# Editing an antibody against a HEPN domain protein

The binder, an antibody Fv, covered a glutamate-rich stretch of helices and an adjoining loop on a SAV-6107-like HEPN domain-containing protein from unclassified Chloroflexota. All structures and binding outcomes here were predicted by computation, not measured.

Target: MRDLADAEVAGLSPDRRFLIAYEAALTLATVPLFCAGYETHGAGHHWVTFQLLPHFMGEAISEVATYFESCRTKRNVGTYDRGGEISETEAGELTAEVSDFKTQVENWLRAVHPEYT

Starting design: VH: EVQLVESGGGLVQPGGSLRLSCAASGFTISGGRMHWVRQAPGKGLEWVAYIRVFSGTTYYADSVKGRFTISADTSKNTAYLQMNSLRAEDTAVYYCARDGEDSLDATGHYWGQGTLVTVSS VL: DIQMTQSPSSLSASVGDRVTITCRASQSIGDELAWYQQKPGKAPKLLIYSASSLQSGVPSRFSGSRSGTDFTLTISSLQPEDFATYYCQQSDSLPFTFGQGTKVEIK

A model of the two together, with the target as the first chain:
Amino acid sequence: MRDLADAEVAGLSPDRRFLIAYEAALTLATVPLFCAGYETHGAGHHWVTFQLLPHFMGEAISEVATYFESCRTKRNVGTYDRGGEISETEAGELTAEVSDFKTQVENWLRAVHPEYT
Amino acid sequence: EVQLVESGGGLVQPGGSLRLSCAASGFTISGGRMHWVRQAPGKGLEWVAYIRVFSGTTYYADSVKGRFTISADTSKNTAYLQMNSLRAEDTAVYYCARDGEDSLDATGHYWGQGTLVTVSS
Amino acid sequence: DIQMTQSPSSLSASVGDRVTITCRASQSIGDELAWYQQKPGKAPKLLIYSASSLQSGVPSRFSGSRSGTDFTLTISSLQPEDFATYYCQQSDSLPFTFGQGTKVEIK
């Protein structure tokens, strides 16, 4: 939640806004896992989290999960190569898609685990 | 082989409407972005719109906002451009294009052949 | 909107010449710059993306470089098939604006 608002703060670089939005996506993606009593740790934690989304939320989320996985890969490259790898448009796109995903997770939680809402 | 084939161009009066199609083969459009780019006769290139296909999120050039609508039908592997309230300055060859999948490093890694739209009274 | 100012508008050159085309962005776009080649009656073809990355299948005589907001396409030894119009395009910020084009003609 706060991570999305931070991504929209004026003056942050596209690389920084992309990273903040990506971390929000990961945090949201862990919600279905925690509701089922799972935790992920160690190498491949991010990859496993996104791969498990369709299992918990249904196949309709598969393309969203694939998109976030491509963003994970891009985040890793940007971290090593430093600067200029992420465009203004790419940062804005990820921010918008994470906002939509937040709504999807909230709707899922309301429908499947109302005890947590 | 990746292919993009536009269709639906033609002659239309000012204020009219036309729907362009971009049929894709050799890849699935759902995994990326589809763009429309136009070129007026004898002029340069102008980016028009793109759609992030899986989410349906759309983006437009100011010159076409409110008049044009980009959409996609993943079951037909086809993108569309609905053009309403057409003006003479919309006369152009319209290309569809696919970017680099994971990256917006260019709008046109692959291009269709283009379809001509002529807006004339 | 980011303006892309391309120069020259046209040039005449001979086979074997080194050709340089420039494109200036009105603001910083990082490396988010592509170069396209277009022949009459054909769709554009991507040559260079990310300012300096060569697209698969494009001959190595094509290269791109950046200095600040100035971008250069270089053809090291012009070939008969290189006579075309060349466009730059920025993909940093919407709308994704093109330069006005550079027509390369046979001398």

Heavy-chain residues carry the prefix H:, light-chain residues L:, and target residues none. Numbering runs sequentially along each chain.

## Round 1: S to A at H:30 and S to L at H:55

The first round changed S to A at position H:30, in CDR-H1, and S to L at position H:55, in CDR-H2. These serines hydrogen-bonded to E63 and E97, respectively.

Computed binding went down sharply, and the complex could not be modelled with confidence. Neither new side chain can donate a hydrogen bond to a carboxylate, a plausible cause, although either edit could have done most of the damage.

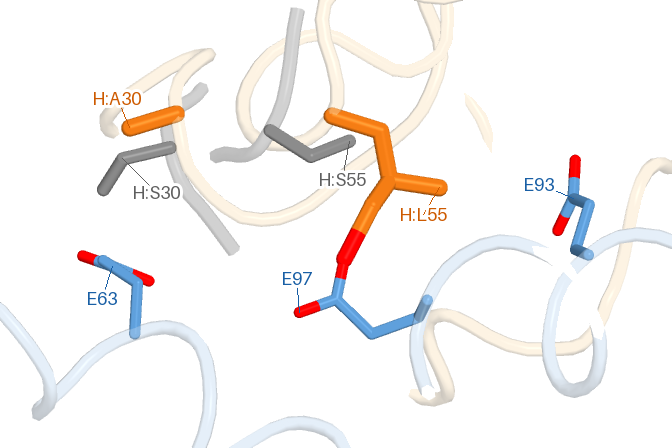
S to A at H:30 and S to L at H:55 near E63, E93 and E97, with old side chains gray, new ones orange and target residues blue. The close-ups each come from a single predicted structure, whose polar contacts are dashed; some don't hold up in repeat predictions, and the text doesn't count them.

## Round 2: Y to L at H:50 and D to S at L:92

Y went to L at position H:50, and D to S at position L:92. H:Y50 lay against T89 and hydrogen-bonded to E93. In CDR-L3, L:D92 hydrogen-bonded to E88 and T89, largely through its backbone, despite sitting near the negative charge of E88.

The variant was expected to be a much weaker binder, with no reliable placement on the target. Losing the tyrosine's ring and hydroxyl may explain this, but the serine could also have unsettled the backbone pairing.

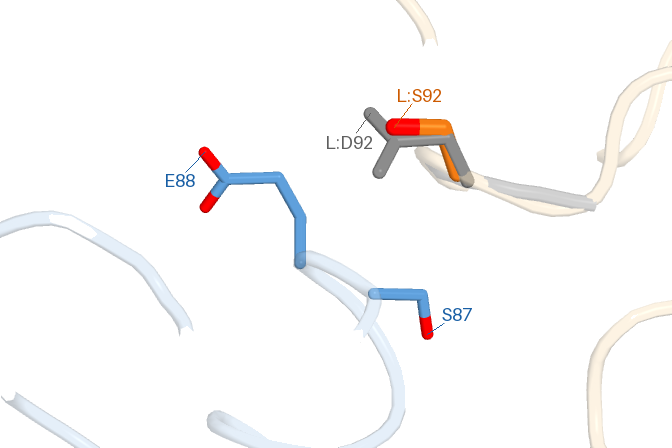
D to S at L:92 beside S87 and E88, with the variant laid onto the earlier design's pose.

## Round 3: F to W at H:54

The edit was F to W at position H:54, where the CDR-H2 phenylalanine nestled among E63, V64, Y67 and E97.

The predicted effect was negative. Tryptophan hydrogen-bonded to E97 and kept most of the packing, but lost V64. H:R52 gained a salt bridge to E97 while leaving Y67, and the hydrogen bonds from H:Y50 to E93 and H:T57 to E97 disappeared. The larger ring probably fitted less well and disturbed its neighbours.

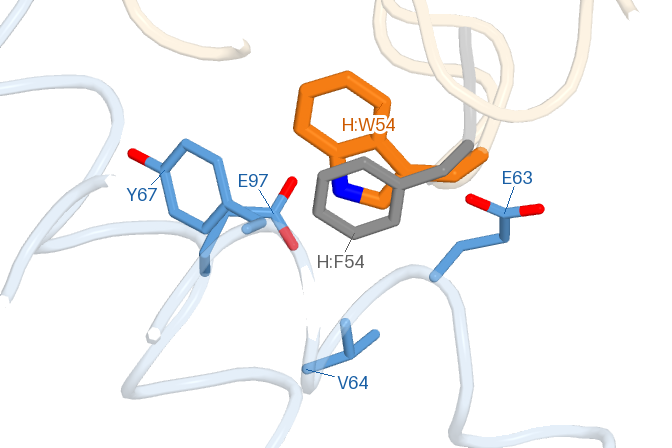
F to W at H:54 among E63, V64, Y67 and E97.

## Round 4: R to I at H:52 and L to F at L:94

This round paired R to I at position H:52 with L to F at position L:94. The arginine rested on Y67 and E93 and formed a salt bridge with the latter, while the leucine touched T89.

The pair was predicted to bind far more weakly, and no trustworthy pose emerged. Removing a positive charge from an acidic surface is the obvious suspect, though crowding by the new ring could have contributed.

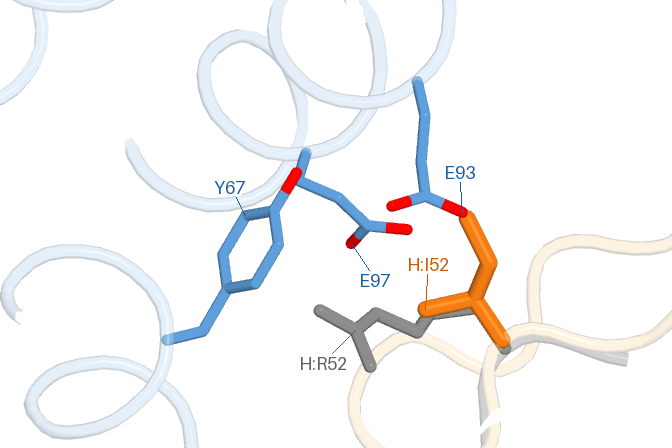
R to I at H:52 near Y67, E93 and E97, superposed on the earlier design's pose.

## Round 5: F to N at H:54

Next came F to N at position H:54, replacing the ring that contacted E63, V64, Y67 and E97 with a small amide.

Computed binding fell steeply. Asparagine hydrogen-bonded to E97 but retained none of the packing. H:R52 again bridged to E97, and H:T57 again lost its bond there. Polar contacts apparently could not replace a ring covering V64 and Y67.

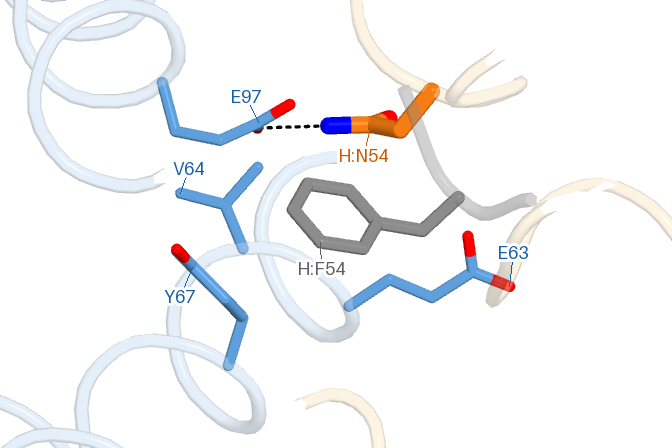
F to N at H:54, shown with E63, V64, Y67 and E97.

## Round 6: F to K at H:54

F to K at position H:54 offered a positive charge where the ring had lain against V64 and Y67, between E63 and E97.

The predicted effect was strongly negative, leaving no dependable model of the complex. Taken with tryptophan and asparagine, this suggested that the site favored a nonpolar ring of phenylalanine's size, even with glutamates on either side.

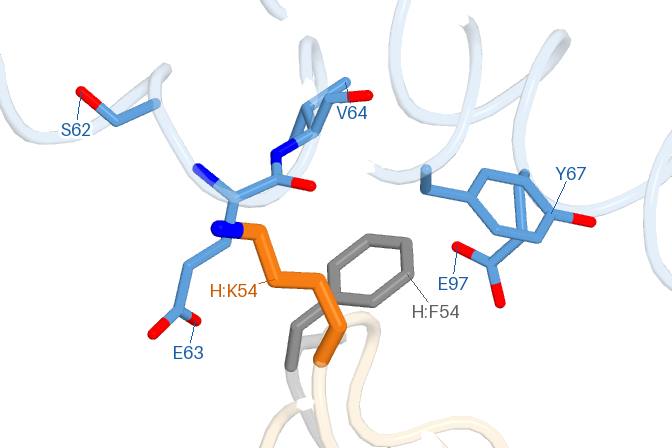
F to K at H:54 near S62, E63, V64, Y67 and E97, laid onto the earlier design's pose.

## Round 7: D to S at H:102

In CDR-H3, D became S at position H:102. The aspartate only grazed S70, K74 and E90.

Computed binding was essentially unchanged, and the edit was not kept. Serine made no lasting contact, and H:L104 stopped packing against E90. The aspartate's side chain seemed to contribute little.

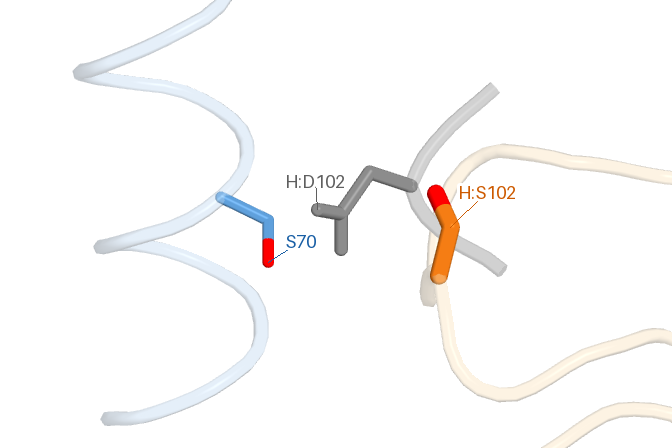
D to S at H:102 near S70.

## Round 8: E to R at L:32 and F to Y at L:96

The edits were E to R at position L:32, in CDR-L1, and F to Y at position L:96, in CDR-L3. The glutamate touched S87 and sat near the like-charged E90; the phenylalanine lay on T89.

This design was expected to bind much more weakly. Arginine kept the S87 contact and hydrogen-bonded to the G84 backbone, and tyrosine stayed on T89. However, the binder shifted, and H:R52 lost its salt bridge with E93. That loss may have mattered, but the shift could not be traced to one edit.

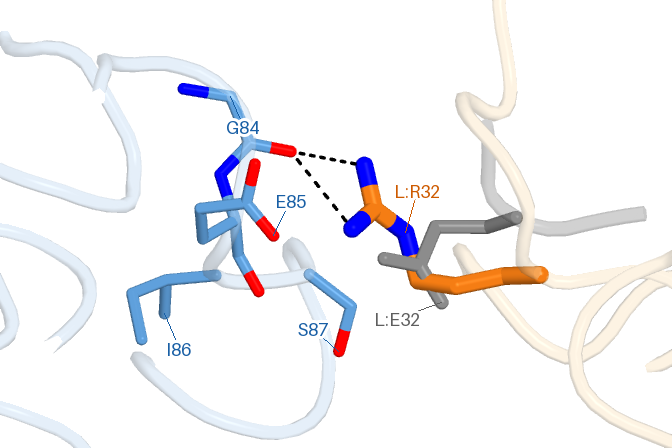
E to R at L:32 beside G84, E85, I86 and S87.

## Round 9: L to I at H:104

L was changed to I at position H:104. This CDR-H3 leucine leaned on T89 and E90, and its backbone hydrogen-bonded to E90.

The predicted effect was about neutral, so leucine stayed. Isoleucine merely brushed E90, which suggested that the lost contacts carried little weight.

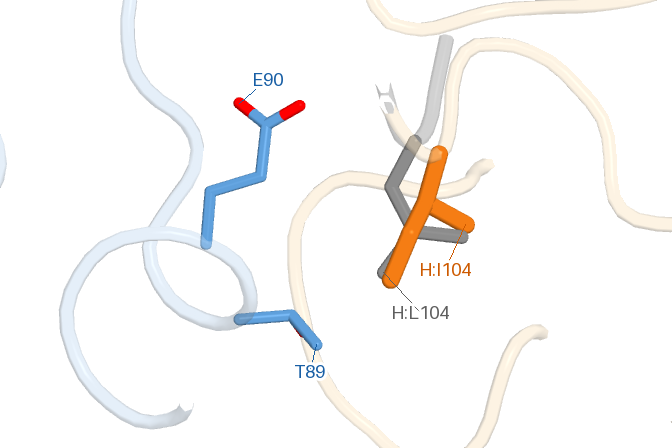
L to I at H:104 next to T89 and E90.

## Round 10: R to Y at H:33

R to Y at position H:33 replaced a CDR-H1 arginine that formed a salt bridge with E93.

Computed binding dropped heavily, and the binder's position became uncertain. A neutral tyrosine cannot pair charges with E93, so this single edit pointed to the salt bridge as an anchor.

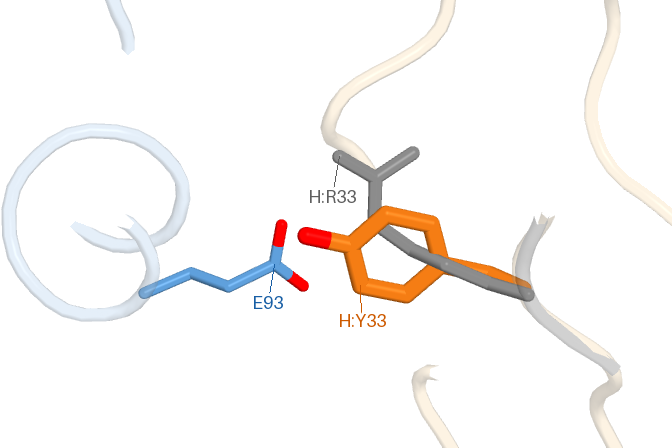
R to Y at H:33 near E93, overlaid on the earlier design's pose.

## Round 11: R to K at H:33 and S to M at L:93

R to K at position H:33 came with S to M at position L:93. The arginine paired with E93, while the serine made only glancing contact with E88 and T89.

The result was expected to be a weaker binder. Lysine preserved the salt bridge and methionine packed against E88, so the contacts did not explain the decline. Arginine's broader hydrogen-bonding group may suit E93 better, or methionine may have carried a cost.

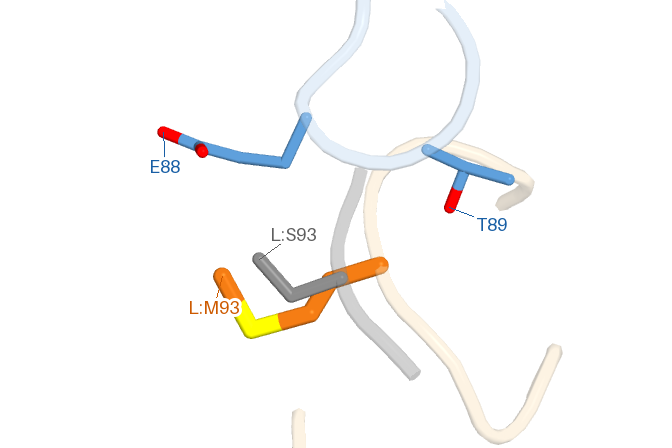
S to M at L:93 beside E88 and T89.

## Round 12: G to D at H:100 and E to K at L:32

G went to D at position H:100, and E to K at position L:32. The CDR-H3 glycine had no consistent target contact. The glutamate rested on S87, close to E90.

Computed binding went up, and this became the best design so far, carrying both edits forward. H:D100 stayed clear of the target. L:K32 formed a salt bridge with E90, hydrogen-bonded to the E85 backbone and packed against E85 and S87, while L:D31 also came against E85.

Turning repulsion into attraction is a likely reason, but an indirect effect of H:D100 could not be excluded. The arginine in round 8 had a different companion edit and did not bridge to E90.

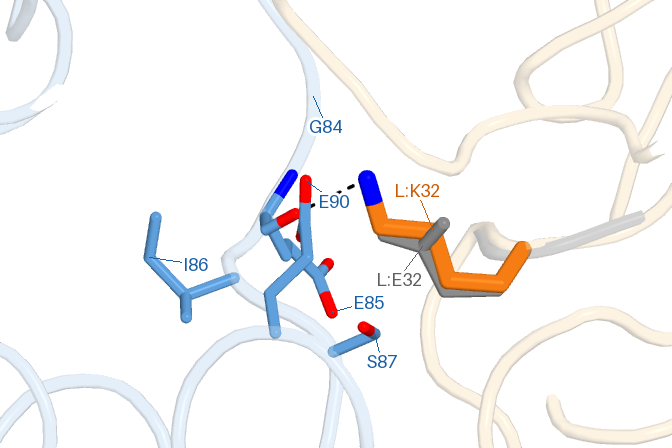
E to K at L:32 with G84, E85, I86, S87 and E90.

## Round 13: D to R at L:92

On this new background, D was changed to R at position L:92. The aspartate sat near the charge of E88, with its backbone paired to those of E88 and T89.

The variant was predicted to bind far more weakly than the best design so far. Arginine kept the backbone pairing, touched S87 and hydrogen-bonded to the I86 backbone, but formed no salt bridge with E88. E85 lost its contact with L:D31 and a salt bridge with framework residue L:R66, and H:T57 let go of E97.

The long side chain may have disturbed the fit. Since the serine variant also fared poorly, albeit with another edit, aspartate itself may help to set this loop.

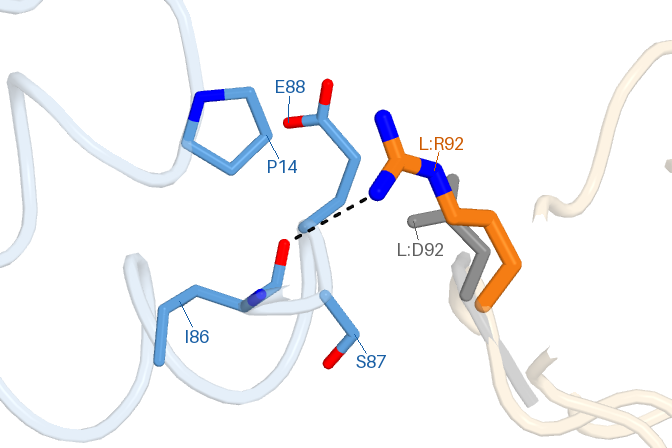
D to R at L:92 near P14, I86, S87 and E88.

## Round 14: T to R at H:57

T to R at position H:57 replaced a CDR-H2 threonine that hydrogen-bonded to E97.

This design was predicted to bind more tightly than the round 12 design, and the edit was kept. Arginine formed salt bridges with E97 and D100, lay against A96 and hydrogen-bonded to its backbone, while H:R52 gave up some packing on E93. Length and charge probably both helped, maintaining the link to E97 while reaching a further carboxylate.

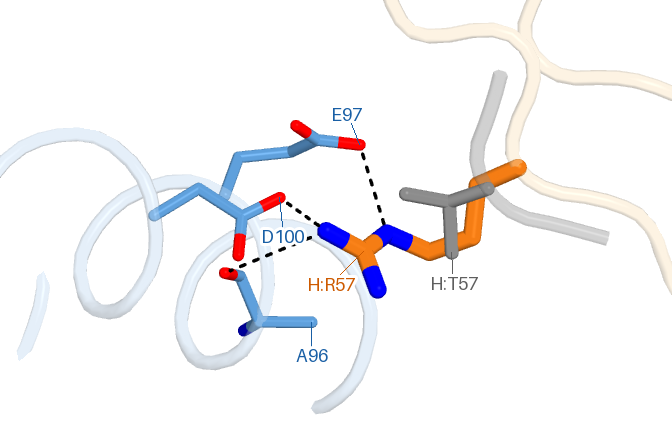
T to R at H:57 alongside A96, E97 and D100.

## The resulting design

The round 14 design was the best overall, combining H:R57, H:D100 and L:K32. It had a confidently modelled interface and was expected to be a stronger binder than the start. L:K32 still held E85 and S87, although its salt bridge to E90 did not persist.

Final design: VH: EVQLVESGGGLVQPGGSLRLSCAASGFTISGGRMHWVRQAPGKGLEWVAYIRVFSGRTYYADSVKGRFTISADTSKNTAYLQMNSLRAEDTAVYYCARDDEDSLDATGHYWGQGTLVTVSS VL: DIQMTQSPSSLSASVGDRVTITCRASQSIGDKLAWYQQKPGKAPKLLIYSASSLQSGVPSRFSGSRSGTDFTLTISSLQPEDFATYYCQQSDSLPFTFGQGTKVEIK

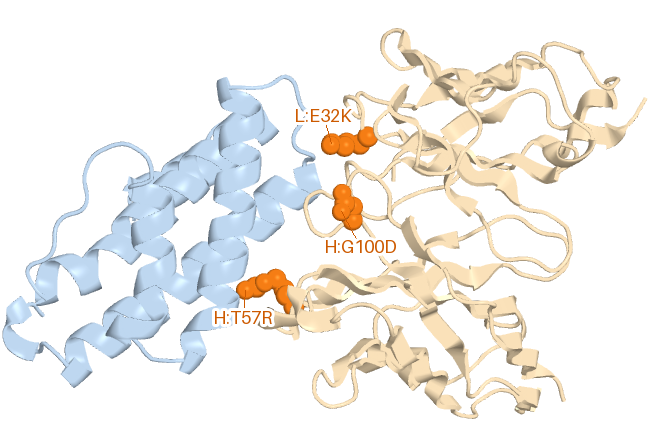
The whole final complex, with the target pale blue, the binder pale orange and side chains that differ from the start as orange spheres.

## What this target wants

The predictions favored well-placed positive charge: arginine at H:33 and, less directly shown, at H:52 for E93, and arginine at H:57 for E97 and D100. They also favored phenylalanine at H:54, covering V64 and Y67, and aspartate at L:92, with its backbone paired to E88 and T89.

Paired edits gave more tentative support to lysine at L:32 beside the E85 loop, and to keeping the hydroxyls at H:30, H:50 and H:55 and the nonpolar residues at L:94 and L:96 against T89. H:102 and H:104 tolerated the modest changes tried.

The predictions argued against leaving E93 without its charged partners, enlarging the ring at H:54 or replacing it with a polar group, and adding positive charge merely because a glutamate is near. On this acidic surface, a basic side chain seemed to help only where it could reach a carboxylate without upsetting the surrounding fit.